Reshaping a two-helix minibinder against a Clostridium HicB antitoxin

The starting design was a 63-residue minibinder, modelled as two helices lying against a HicB family antitoxin from a Clostridium type II toxin-antitoxin system. All the structures and binding outcomes here were computed, and none was measured.

Target sequence: MNVKLKIPVIIYKEGDTFTAEYVGLKNIEYGYSTLEELKKDFIKGIESGIEGLVEHNLSIPDTETIIKELRGELELQSFEMIQSIEFIEYTITA

Starting binder: NEILEELKEIARELLREIVELIFKIMSGDGSSSEELEEELERLARKFRIAKDAYMALAAQLQN

Predicted complex (target, then binder):
Amino acid sequence: MNVKLKIPVIIYKEGDTFTAEYVGLKNIEYGYSTLEELKKDFIKGIESGIEGLVEHNLSIPDTETIIKELRGELELQSFEMIQSIEFIEYTITA
Amino acid sequence: NEILEELKEIARELLREIVELIFKIMSGDGSSSEELEEELERLARKFRIAKDAYMALAAQLQN
């Protein structure tokens, strides 16, 4: 059975480095030198976030939780730091 | 500066539109997700244009 997740990823640029925040997965990956390097890691970043949830016995977030967190992050963060918001579909194969 | 504030507001409104479109896509309302994802890309490009204009003007005013 395949479960599809749709994960917003906020990409920040601070100075010469890029950061990816995987909304709802409690994962922030720092220190990419280029946007291309960051984008190549999307799947690994999502998988790392899911592994962290499982390790701490936390549930996979539902859509409403993800959107609430996304709205909250965009209200807290200065828009100048935001490079882009990507939307990644990920399939969990059980 | 009025122009700088307008660019800031445009960029922030685009972010709100992006969030609402993401919510619509994630809710699975029966629309083709391909069409909605194409609109998301269009909004993302508009956001980048507005943000880049803001940053360029802000840098110019600092110098």

Along binder helix 1, K8 and A11 rested on the target's loop residue F79, while R12 and E20 formed salt bridges with its helical E75 and R71. Binder I18, V19, I22, F23, I25 and M26 covered a largely hydrophobic surface that included target I67, L70, L74, I85 and F87. From helix 2, L40 met target F87, and F47, K51, Y54 and M55 gathered around the target loop at F79, E80 and I82. Each round mutated the best design so far, called the reference, and was compared with it.

Round 1 tried R12Y, I22R and K51L, and predicted affinity was lower. The mutations removed R12's salt bridge to target E75, put a charge where I22 had met target L70 and F87, and took away K51's hydrogen bonds to the target loop's backbone. The variant could not be placed reliably, so the cause was unclear, and the starting design remained the reference.

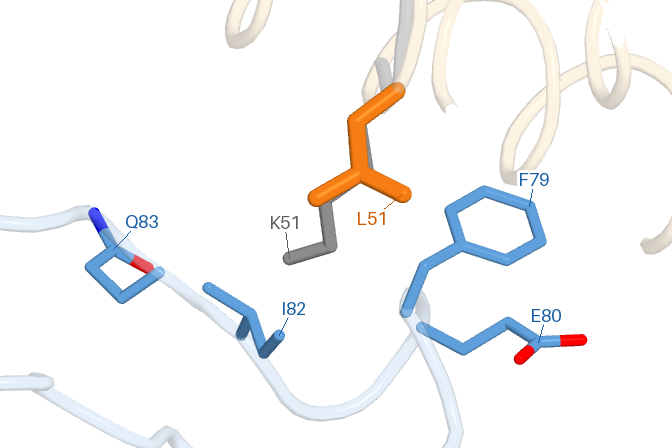
K51L overlaid on the reference pose near target F79, E80 and I82, with the old side chain gray, the new one orange and target residues blue. The close-ups each come from a single predicted structure, whose polar contacts are dashed; the text goes by what most predictions agree on, which may be fewer bonds.

With V19E, F23Q and Y54I in round 2, the modelled interaction got much weaker. V19 had sat against target L70 and L74, F23 against target T63 and I67, and Y54 had hydrogen-bonded to target E80. No convincing pose emerged, but a carboxylate facing leucines is a plausible liability, since it sheds water without gaining a partner.

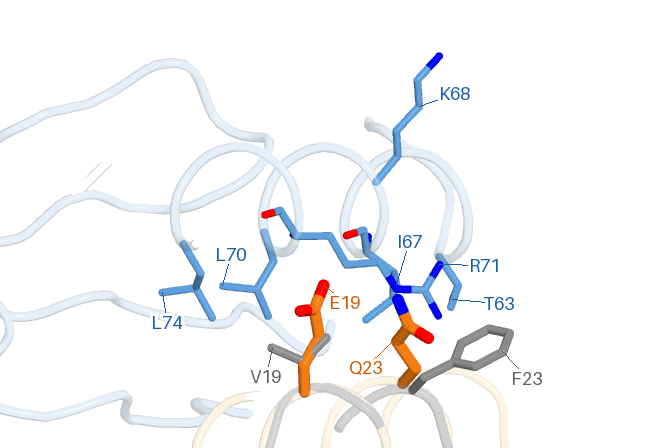
V19E and F23Q overlaid on the reference pose near target T63, I67, L70 and L74.

Round 3 combined K8F, I18F and K51Y, giving what was expected to be a far weaker binder. Aromatic rings replaced both lysines beside target F79 and the isoleucine on target I85. Rings can pack well on such surfaces but need room. Crowding was only a guess, because the binder's position became uncertain.

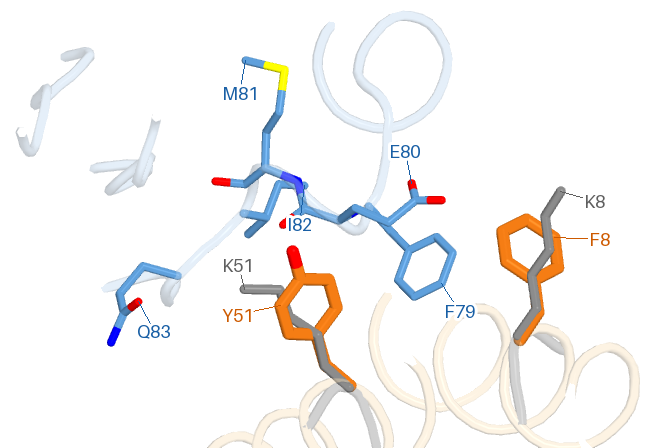
K51Y and K8F overlaid on the reference pose near target F79, E80 and I82.

In round 4, I25A, M26F and R48M left predicted affinity much lower. I25 had leaned on target F87, M26 had reached among target K6, T63, I66, I67 and F87, and R48 had only grazed the target. There was no dependable pose to inspect, though a rigid ring may fit that uneven patch less well than flexible methionine.

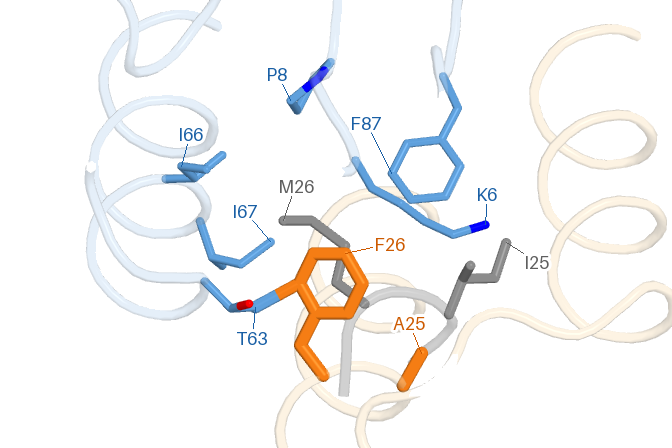
M26F and I25A with target K6, I66, I67 and F87.

Round 5 introduced A44V, F47H and R48M, and the modelled interaction got stronger. The changes were all in helix 2, yet the new side chains did little directly. V44 brushed target I85, H47 gave up phenylalanine's packing on target F79 and I82 for faint contact with Q83 and S84, and M48 had no consistent partner.

In helix 1, however, R12 settled on target F79 and L15 on target L74 and I85. I25 lost its backbone hydrogen bond to target K6, and M26 lost target K6 and I67. Perhaps removing the phenylalanine let helix 1 seat differently, although no mutation could be credited alone. This design became the reference.

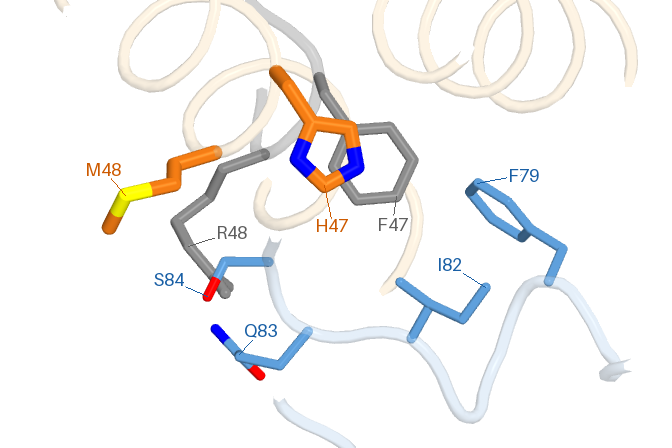
F47H and R48M with target F79, I82, Q83 and S84.

For round 6, which made S31K, E37K and E41D, predicted affinity was lower. K31, in the binder's loop, stayed clear of the target, and D41 just reached target S84 and I85. Reversing the charge at binder position 37 exchanged a salt bridge with target K6 for one with target E86. The pose shifted, and helix 1 gained contacts with target I67, R71 and E75, but K8, A11 and R12 all left target F79. That loss may have outweighed the gains, and the round 5 design stayed.

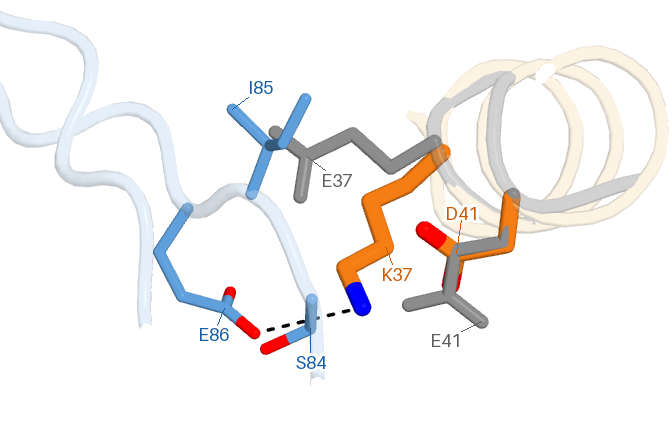
E37K and E41D near target S84, I85 and E86, with the old binder overlaid on the new pose.

The round 7 variant, K8L, I18K and F23Y, was expected to bind much more weakly. Leucine replaced the lysine on target F79, a charge arrived where I18 had covered target I85, and a hydroxyl was added to the ring beside target I67. Burying either polar group could be costly, but the model offered no clear placement.

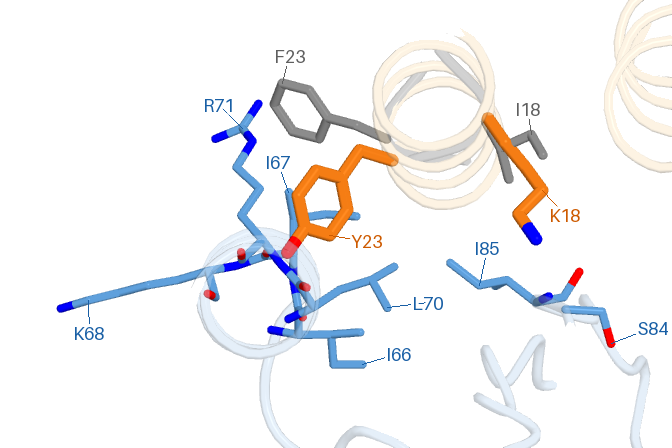
F23Y and I18K overlaid on the reference pose near target I67, L70 and I85.

Round 8 brought R12K, L15K and I22W, and the modelled interaction weakened sharply. R12 had lain on target F79, L15 among target L74, I82 and I85, and I22 against target L70 and F87. With the pose unresolved, likely suspects were a charge in the first of those hydrophobic clusters and a large indole in the second.

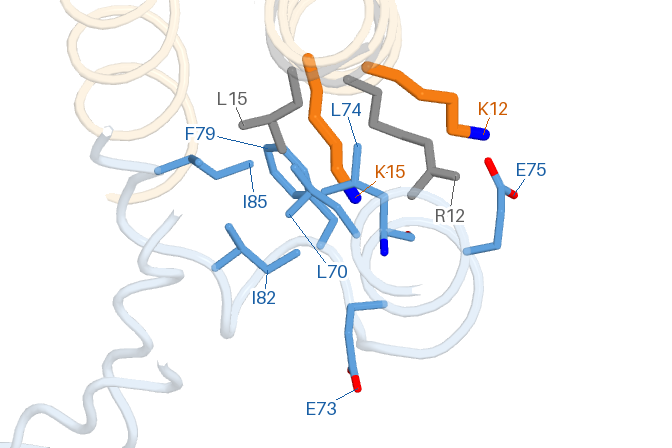
L15K and R12K overlaid on the reference pose near target L74, F79, I82 and I85.

After E37Y, K51R and Y54Q in round 9, predicted affinity was far lower. Tyrosine could not keep E37's salt bridge to target K6, and glutamine lacked the ring that Y54 had laid on target F79 and E80. Arginine kept K51's charge but changed the shape of the group bonding to the target loop's backbone. No reliable complex showed which mattered.

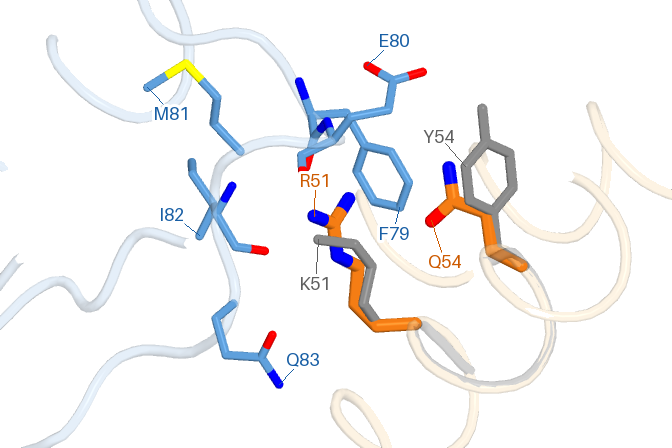
K51R and Y54Q overlaid on the reference pose near target F79, E80 and I82.

Round 10 made L15I, E20D and K51L, and the result was expected to be a stronger binder. I15 kept target L74 but faced E75 and S78 instead of I82 and I85. The shorter D20 preserved the salt bridge to target R71. L51 gave up lysine's hydrogen bonds and nestled against target F79 and M81, both natural partners for leucine.

Elsewhere, binder V19, I22 and M26 picked up target R71, I85 and P8, respectively. Binder I18 left target I85, V19 left target L70, and E37 lost its bridge to target K6. K51L had also been in round 1, so its value may depend on the surrounding sequence, or its companions there may have caused that decline. This variant took over as the reference.

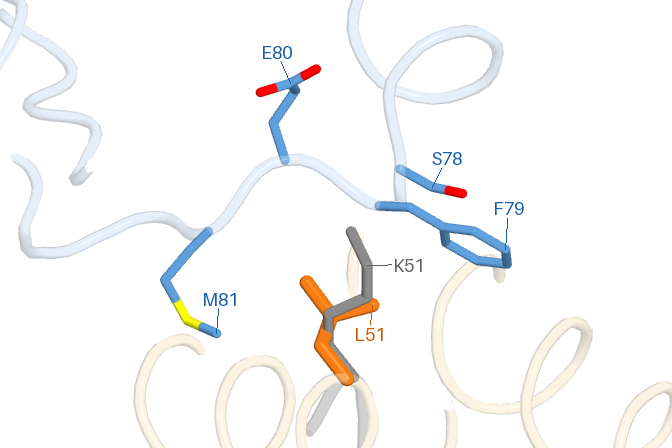
K51L near target S78, F79, E80 and M81, with the old binder overlaid on the new pose.

Round 11 tested F23L, L40F and D52E, and the modelled interaction got much weaker. F23 had covered target T63 and I67, L40 had fitted against target I85 and F87, and D52 had hardly reached target M81. Each mutation kept the chemistry and altered the size, hinting that shape mattered, though no trustworthy pose confirmed it.

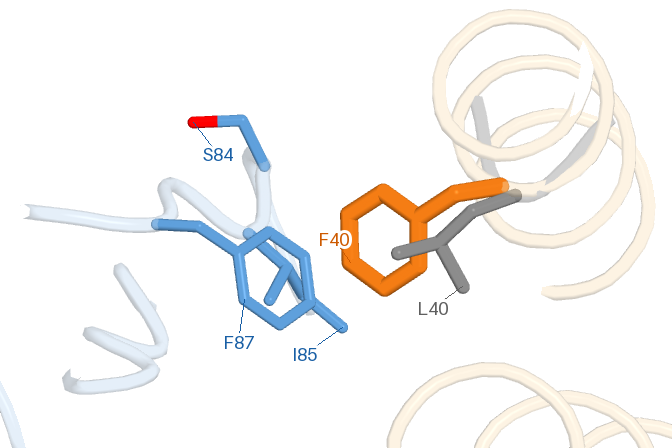
L40F overlaid on the reference pose near target S84, I85 and F87.

Predicted affinity for round 12's A11D, R16F and I25L was much lower. Aspartate put a charge where A11 had met target F79, phenylalanine could not maintain R16's salt bridge to target E75, and leucine moved the branch point of the side chain on target F87. The binder found no settled position, leaving all three under suspicion.

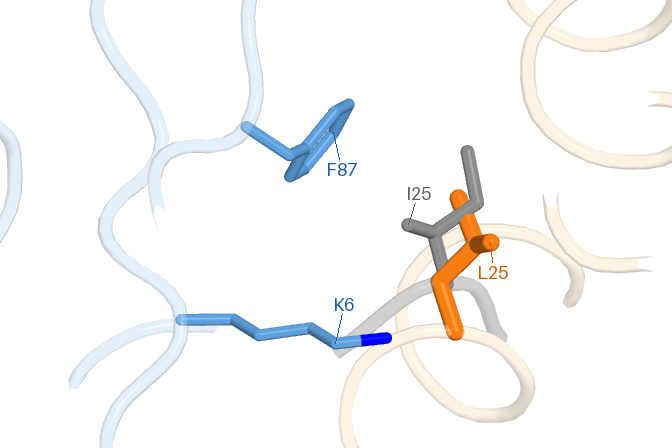
I25L with target K6 and F87.

In round 13, K8R, M26F and L51S produced what was expected to be a far weaker binder. Arginine changed the lysine on target F79, a ring replaced the methionine against target P8, T63 and I66, and serine offered little of L51's surface to target F79 and M81. As with M26F in round 4, the pose was uncertain and other mutations clouded the comparison.

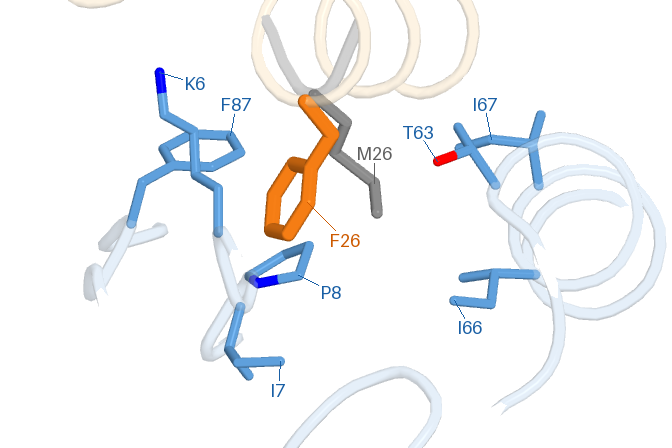
M26F overlaid on the reference pose near target P8, T63, I66 and F87.

Round 14 tried A11G, R16Q and E37D, and the modelled interaction weakened greatly. Glycine removed the methyl group facing target F79 and tends to destabilize helices. Glutamine lacked the charge that had paired with target E75, and aspartate shortened a side chain resting on target F87. These were possible costs, with no firm placement to check them against.

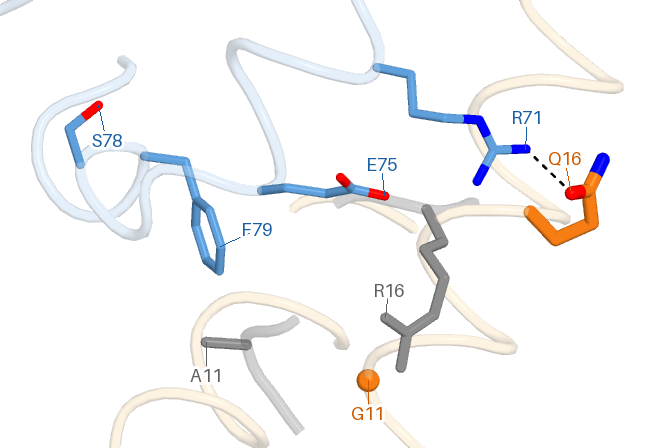
R16Q and A11G with target E75, S78 and F79.

With D20E, F23W and L40A in round 15, predicted affinity fell a long way. Glutamate at binder position 20 had bridged to target R71 before, so the others seemed likelier causes. Tryptophan added bulk beside target T63 and I67, while alanine removed most of the side chain on target I85 and F87. The pose was again unreliable.

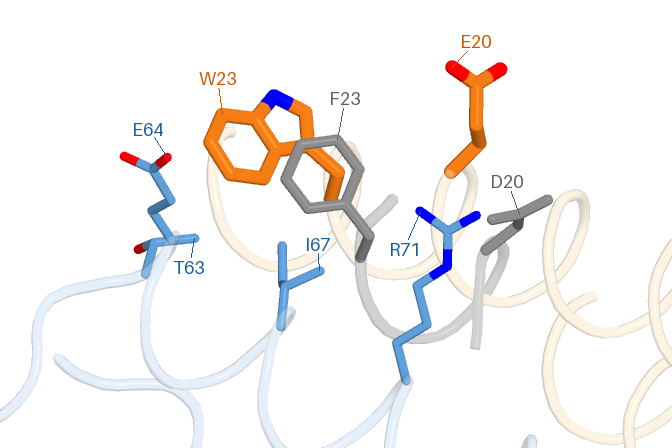
F23W and D20E with target T63, I67 and R71.

The round 16 mutations, R16N, M26E and H47L, were expected to make a much weaker binder. They removed the charge facing target E75, put a carboxylate by target P8 and I66, and eliminated a hydrogen bond that H47 now made to the backbone of target S78. The model could not position the variant, and the round 10 design stood.

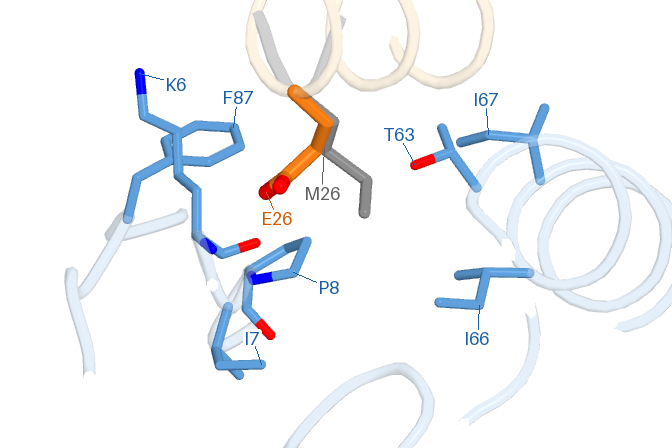
M26E overlaid on the reference pose near target P8, T63, I66 and F87.

Round 17 combined I22A, F23E and S33E, and predicted affinity was much higher. I22 had pressed against target P8, I67, L70, I85 and F87, whereas alanine only skimmed L70 and F87. E23 kept contact with target I67 and added a salt bridge to R71. In helix 2, E33 turned serine's slight contact with target K6 into a salt bridge.

Binder I25 regained its backbone hydrogen bond to target K6, and M26 packed there again, although M26 left target T63 and both L40 and V44 left target I85. The smaller alanine may have let helix 1 reseat while the glutamates paired with positive charges. That would fit the round 2 result with uncharged glutamine at binder position 23, but no mutation was isolated. This design became the reference.

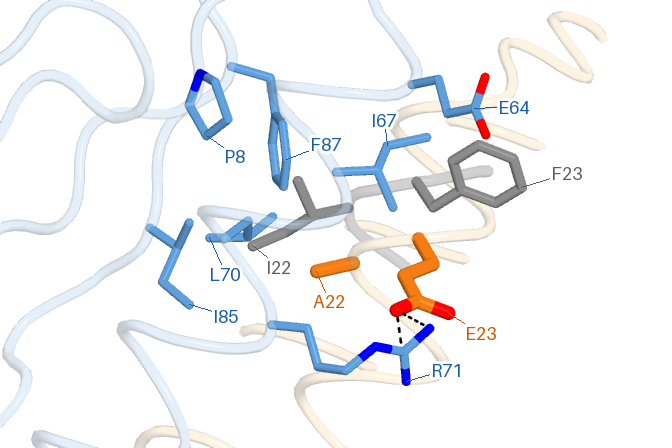
I22A and F23E with target I67, L70, R71 and F87.

The round 17 design was the best overall, with a confidently modelled interface and much higher predicted affinity than the start. It carried L15I, E20D, I22A, F23E, S33E, A44V, F47H, R48M and K51L.

Final binder: NEILEELKEIARELIREIVDLAEKIMSGDGSSEEELEEELERLVRKHMIALDAYMALAAQLQN

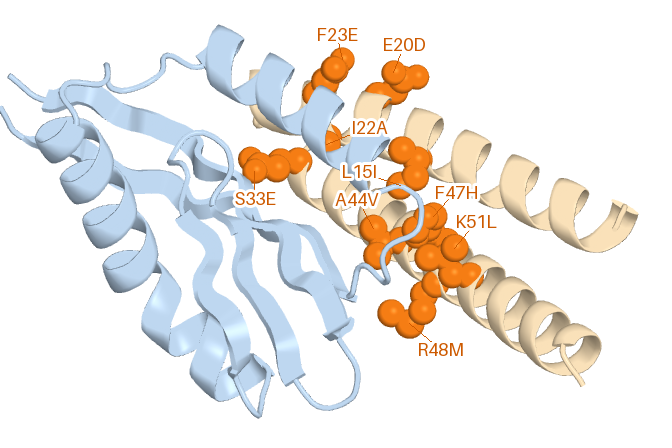
The final complex, with the target pale blue, the binder pale orange and side chains that differ from the start as orange spheres.

The predictions favored a binder that surrounded target F79, using K8, a small A11, R12 and a hydrophobic L51. They favored aliphatic side chains at binder positions 15 and 19 over target L74, and at 25 and 40 on target F87, with a flexible M26 reaching target P8, I66 and I67. On helix 2, V44 met target I82, M48 met target M81 and Q83, and H47 hydrogen-bonded to the backbone of target S78. The best model paired a small residue at binder position 22 with glutamates at 23 and 33, facing target R71 and K6.

Since mutations always came in groups, the warnings are tentative. The predictions went against variants with charges at binder positions 11, 15, 18, 19 or 26, bulky residues at 22, a ring at 26, a resized L40 or no arginine at 16. They favored fitted hydrophobic side chains on the target's nonpolar surface, with acidic ones where its positive charges were within reach.